# Mutations in a minibinder against a VapC ribonuclease

The starting design is a 74-residue minibinder that lays two helices against its target, a VapC toxin family PIN domain ribonuclease from Ponticaulis sp.

Target sequence: MLDGADVFLDTSVLLYAALSKQDAPASFEKARQIILEENFATSSLILTEFFDIATNRGAVPLRKQAAADWIEKLALKPCQTVDSGLVKEGVALSAELEIPLRDALLILSARRLSCSKIYTERLYGLRLPDLEIINPFK

Starting binder sequence: MSLFSGLSSEDRRRRRRLRRRLMRLFNPLLLISADLRSEERRRRGGSSSSEVEAIFDLIHAIMEYLVRLMRRLR

On binder helix 1, L30, L31 and A34 cover a largely hydrophobic patch around target I35, L36, W70 and L74. Beside them, binder N27 hydrogen-bonds to the target backbone and D35 pairs with target R32. Helix 2 rests on target E72, K73 and L76, and arginines near the binder's C-terminus reach target D3.

All structures and changes in binding described here are computed, not measured. Each mutant is built on and compared with the baseline, the best design up to that point.

## P28->A

Binder P28, in helix 1, rests against target L36. The mutant is predicted to bind more tightly and becomes the baseline. A28 only grazes L36, while binder H60 gains contact with target L76. The benefit probably comes from the backbone, since proline lacks the amide hydrogen that a regular helix needs and alanine favors helices.

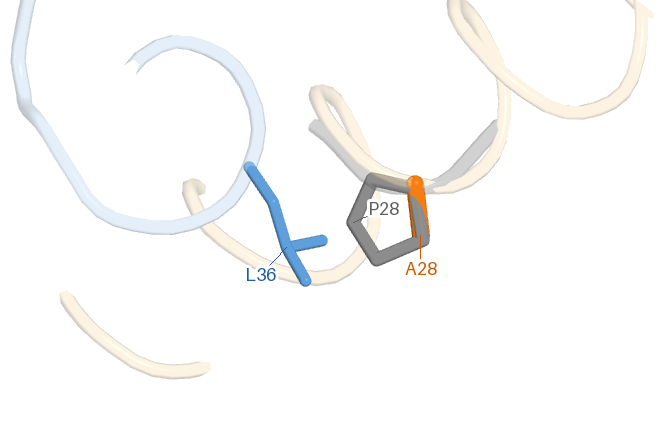
P28->A beside target L36, with the old side chain in gray, the new one in orange and the target in blue. These views use one predicted model apiece and draw its polar contacts as dashes; the description keeps to bonds found in a majority of the models.

## S47->T

Binder S47 lies in the loop between the helices and has no lasting contact with the target. The mutation is predicted to be neutral, and the baseline stays. Threonine also finds no partner, so its extra methyl group seems to add nothing.

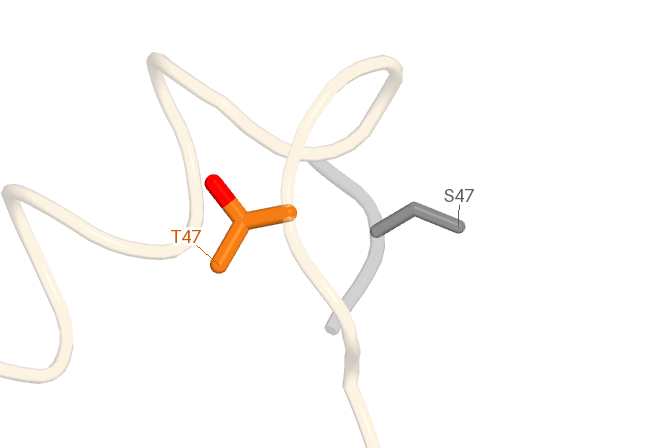
S47->T, with the old binder overlaid on the new pose and no target residue close enough to show.

## R37->N

Binder R37, in helix 1, lies against target Q65 and A66 and forms a salt bridge with D69. Predicted binding is about the same, and the mutant is set aside. N37 keeps the A66 contact and hydrogen-bonds to D69, so one polar interaction apparently substitutes for another.

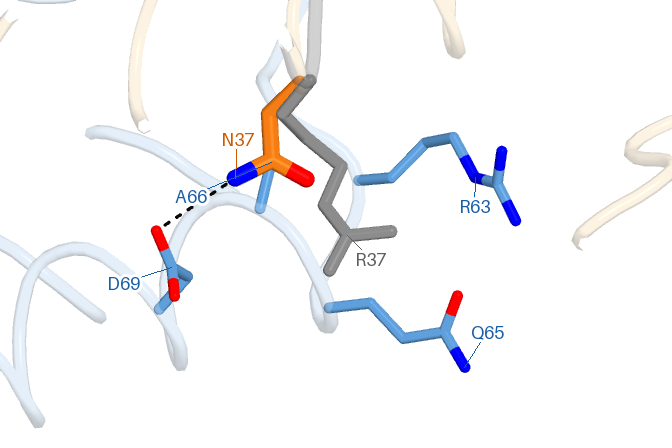
R37->N with target R63, Q65, A66 and D69.

## F26->S + R41->Q

In binder helix 1, F26 touches target L76 and K77, and R41 lies against the similarly charged target R63. The predicted effect is positive, and both mutations are carried forward. S26 has no stable target contact, Q41 still touches R63, and binder R37 and E53 gain hydrogen bonds to target Q65. Relief of charge repulsion is a plausible reason, although neither mutation is tested alone.

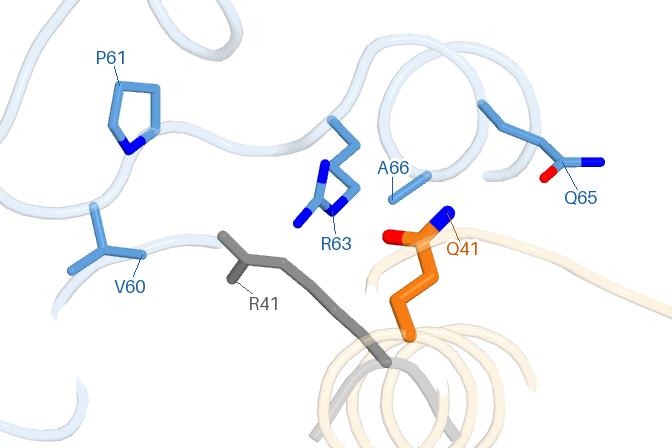
R41->Q among target V60, P61, R63, Q65 and A66.

## R24->L + R37->N

Binder R24, in helix 1, touches target L36, while R37 engages target Q65, A66 and D69. By the model, this mutant is about as likely to bind as the baseline, which is retained. L24 rests on target E37, and N37 again hydrogen-bonds to D69. New hydrogen bonds from binder S26, S33 and Q41 may offset the salt bridges lost at binder positions 37 and 71.

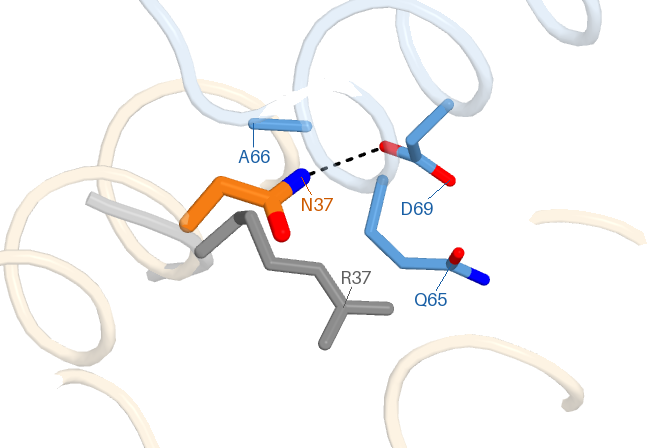
R37->N facing target Q65, A66 and D69.

## M23->P + L31->A

In binder helix 1, M23 lies on target E38 and N39, and L31 fits against target R32, I35 and L36. The mutant is predicted to bind far more weakly and is discarded. P23 only brushes target K77, and A31 scarcely reaches R32 and L36. Proline may distort the helix and alanine may leave the hydrophobic patch poorly covered, but their effects cannot be separated.

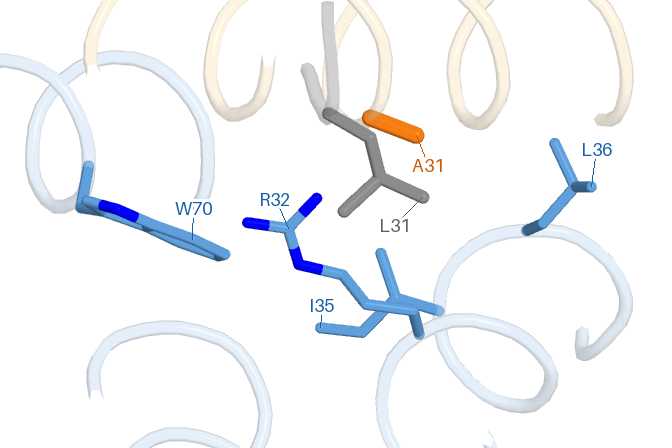
L31->A with target R32, I35, L36 and W70.

## R37->N + F56->T

Binder R37 contacts target Q65, A66 and D69, while F56 in helix 2 only skims target D69 and K73. The pair is predicted to be beneficial and joins the baseline. N37 hydrogen-bonds to D69, and T56 makes a backbone hydrogen bond with K73. Binder S33 also bonds to D69, and Q41 to the backbone of target P61 and R63, though binder R71 loses its salt bridge.

Because the earlier mutants containing R37->N are neutral, removing the bulky phenylalanine may be what matters, either by itself or by letting the helices settle around the shorter N37.

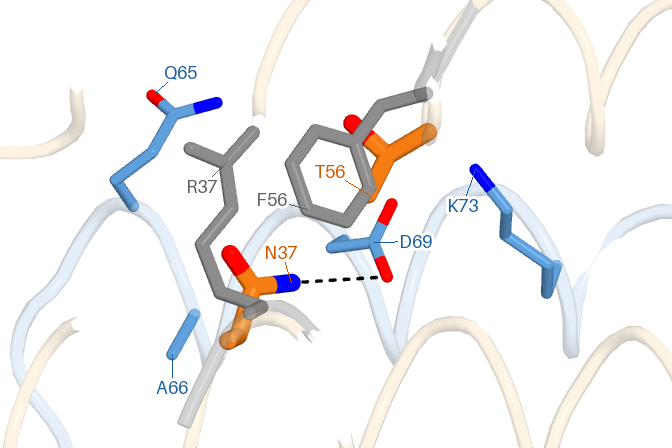
R37->N + F56->T near target Q65, A66, D69 and K73.

## N37->H + E40->V

Binder N37 touches target A66 and hydrogen-bonds to D69, and E40, a helical turn away, just reaches target R63. The predicted effect is negligible, so neither mutation is kept. H37 lies against target Q65, A66 and D69 without the hydrogen bond, and V40 has no regular partner. Broader packing may compensate for the lost bond.

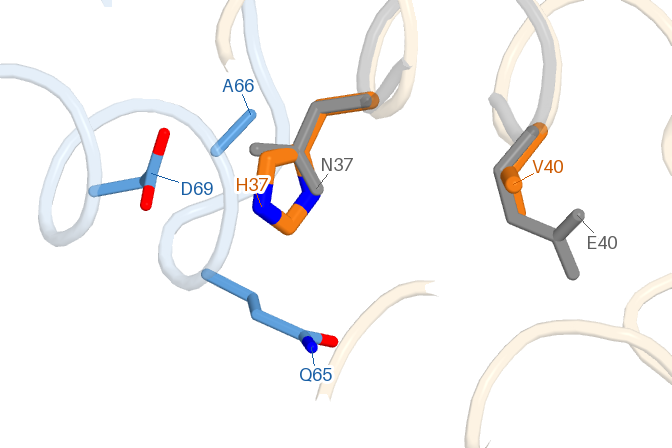
N37->H + E40->V with target Q65, A66 and D69.

## Y65->A

Binder Y65 sits in helix 2, outside the interface. Predicted binding is essentially unchanged, and the baseline stands. A65 does not engage the target either, which probably explains the tolerance. Elsewhere, binder R19 gains a salt bridge to target D3 and binder R24 loses one to target E37.

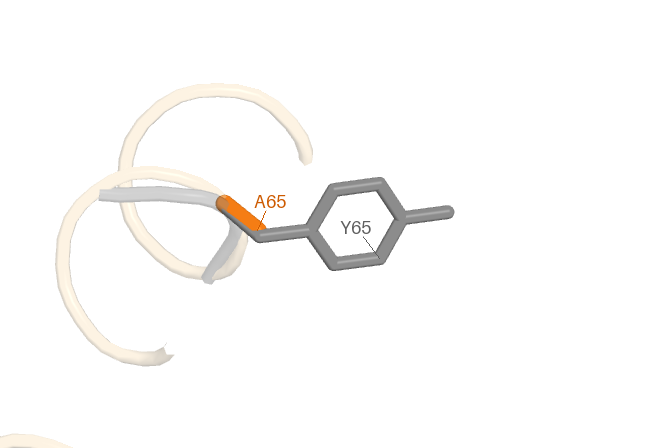
Y65->A, with no target residue near enough to be drawn.

## E40->D + S48->A

Binder E40 makes only glancing contact with target R63, as does the binder's loop residue S48 with target Q65. By the model, the mutant is more likely to bind, and it becomes the baseline. D40 forms a salt bridge with R63, and A48 settles against Q65. The backbone of binder S47 also bonds to R63, N37 bonds to Q65, and Q41 gains contact with target L62. The smaller side chains seem to allow a closer fit around this target loop, though their separate contributions are unknown.

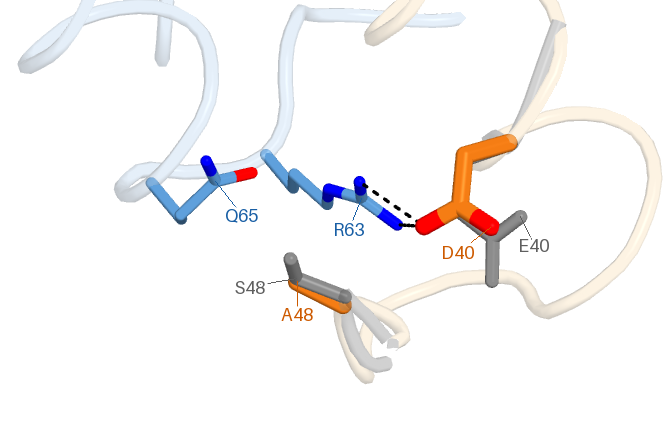
E40->D + S48->A beside target R63 and Q65.

## D40->E + Q41->R

Binder D40 pairs with target R63, and Q41 hydrogen-bonds to the backbone of target P61 and R63. Restoring both starting residues is predicted to be deleterious, and the baseline is kept. E40 loses the salt bridge, while R41 touches R63 without the backbone bonds. The bond from binder G45 to R63 also disappears. Glutamate keeps the negative charge, so length probably matters at position 40, and arginine may also repel R63.

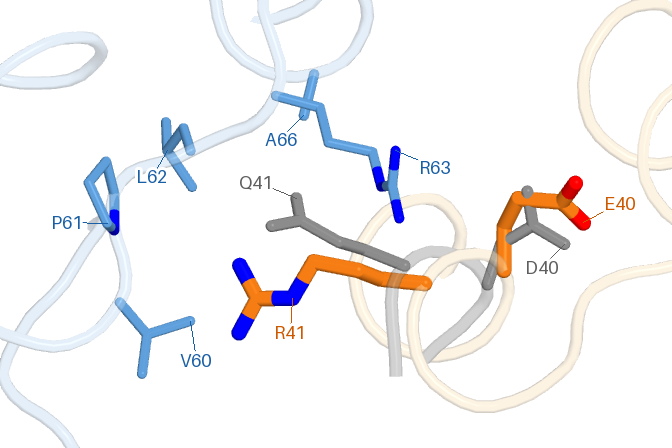
D40->E + Q41->R with target V60, P61, L62, R63 and A66.

## A34->V + R71->W

Binder A34 in helix 1 sits against target W70, and R71 in helix 2 pairs with target D3 in the current baseline. The predicted effect is strongly negative, and the mutant is dropped. V34 touches target D69 as well as W70, and W71 rests on D3 with no salt bridge. Binder N37 loses its hydrogen bonds to target Q65 and D69. Branched valine may crowd a tight spot, although the lost charge pair could contribute.

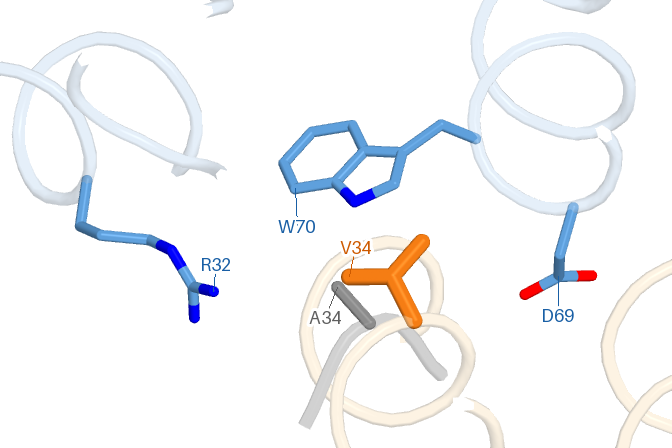
A34->V with target R32, D69 and W70.

## R74->K

R74, the binder's C-terminal residue, forms a salt bridge with target D3. The mutation is predicted to be neutral and is not adopted. K74 lies against D3 and preserves the bridge, suggesting that either positive side chain serves here.

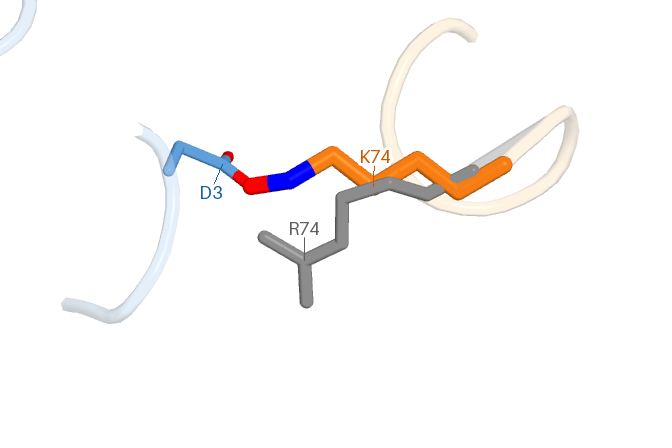
R74->K next to target D3.

## A34->V + I59->E

Binder A34 contacts target W70, and I59 in helix 2 leans on target K73. By the model, the mutant is much less likely to bind, so the baseline holds. V34 again meets target D69 and W70, while E59 makes no lasting contact with K73 despite its opposite charge. Binder S33 and N37 lose their hydrogen bonds to target D69 and Q65, respectively. Both valine mutants disturb this polar network, which suggests a size limit at position 34 without isolating it.

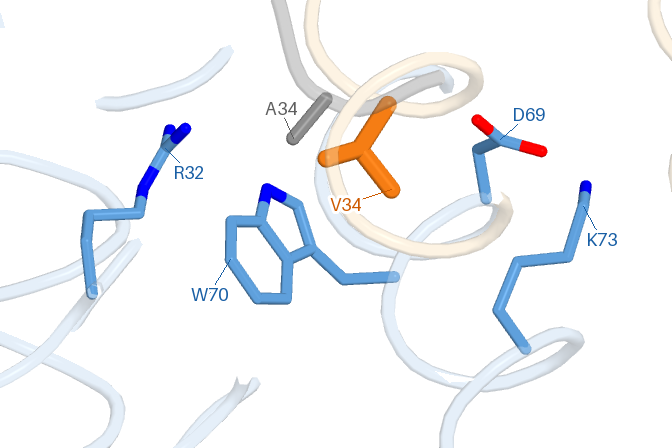
A34->V among target R32, D69, W70 and K73.

## R24->K

Binder R24 touches target L36 and forms a salt bridge with E37. The mutant is predicted to bind about as tightly as the baseline and is not kept. K24 makes only faint contact with either residue, so this salt bridge appears to contribute little.

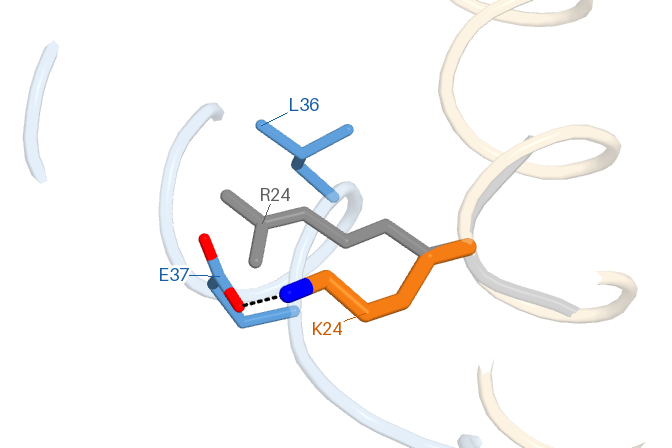
R24->K near target L36 and E37.

## S33->Y

Binder S33, in helix 1, hydrogen-bonds to target D69 and touches K73. The mutation is predicted to be strongly deleterious and is rejected. Y33 spreads over target D69, W70 and K73 and bonds to the backbone of A66. However, binder L30 loses target L74, and N37 loses its bond to Q65 and its packing against A66. The large ring probably wedges helix 1 out of position, costing more than its own contacts supply.

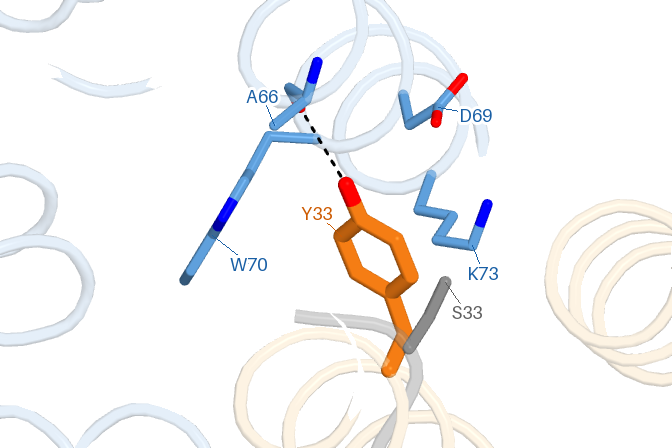
S33->Y with target A66, D69, W70 and K73.

## R24->L + D57->G

Binder R24 contacts target L36 and E37, while D57 in helix 2 lies near target E72, another negative residue. Predicted binding hardly changes, and the baseline remains. L24 touches E37 without a salt bridge, and G57 is clear of the target. Any relief of repulsion may be small, or offset by glycine's tendency to loosen helices.

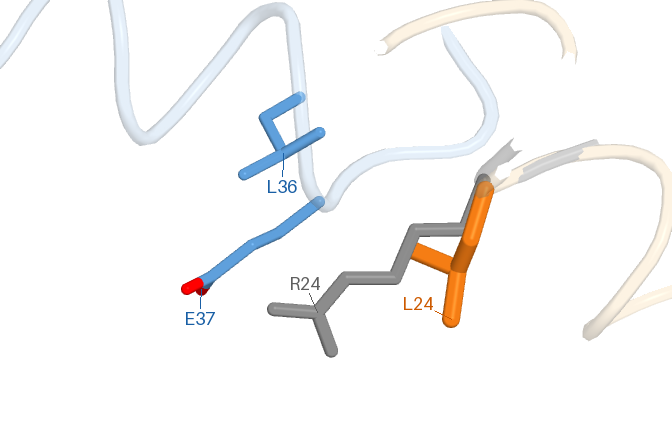
R24->L beside target L36 and E37.

## M23->F + E53->S

Binder M23 rests on target E38 and N39, and E53 in helix 2 lightly brushes target Q65. The pair is predicted to be neutral and is not carried forward. F23 reaches target N39, F40, K77 and P78 and makes a backbone hydrogen bond with K77, while S53 has no partner. Binder N37 loses its bond to Q65 and R71 its bridge to target D3, which may cancel the added packing.

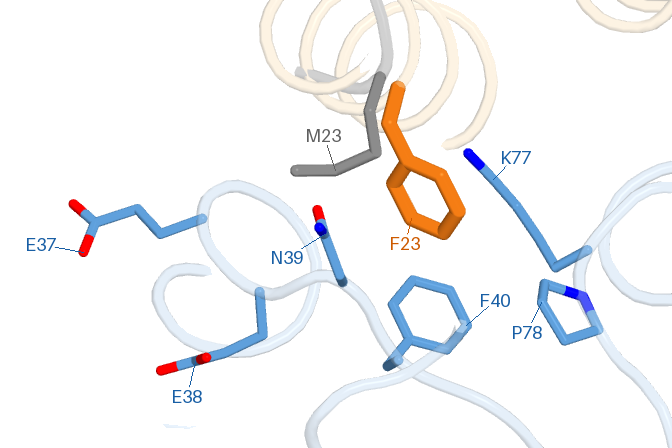
M23->F with target E37, E38, N39, F40, K77 and P78.

## The final design

The best design carries F26->S + P28->A + R37->N + E40->D + R41->Q + S48->A + F56->T. It is predicted to bind far more tightly than the starting design, and its interface is modelled with confidence.

Final binder sequence: MSLFSGLSSEDRRRRRRLRRRLMRLSNALLLISADLNSEDQRRRGGSASSEVEAITDLIHAIMEYLVRLMRRLR

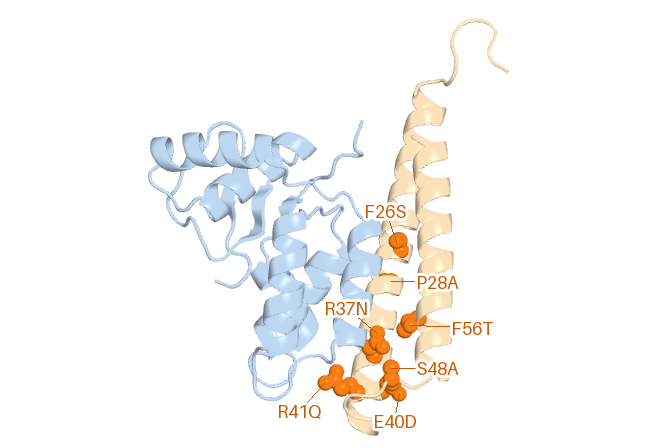
The final complex, with the target in pale blue, the binder in pale orange and side chains that differ from the start as orange spheres.

## What this target wants from a binder

The predictions favor a regular helix laid across target I35, L36, W70 and L74, with hydrophobic binder L30 and L31 flanked by N27, which bonds to the target backbone, and D35, which pairs with target R32. Binder I59, H60, M63 and E64 cover target K73 and L76 from the second helix. Most of these positions are never varied, so their importance is inferred from their contacts.

Near target D69 and W70, the model prefers small residues: serine at binder position 33, alanine at 34, and threonine at 56 together with a polar N37. Around target R63 and Q65, it favors a short acidic side chain at binder position 40, an uncharged hydrogen-bonding one at 41 and alanine at 48, although these preferences come from paired mutations. Either arginine or lysine at position 74 suits target D3, and binder positions 24, 47 and 65 tolerate the substitutions tried.

The predictions argue against proline within helix 1 and bulk at position 33. With less certainty, they also disfavor enlarging A34, trimming L31 and placing a positive charge opposite target R63. Extra contacts from a large side chain bring no predicted gain here when neighboring residues lose theirs.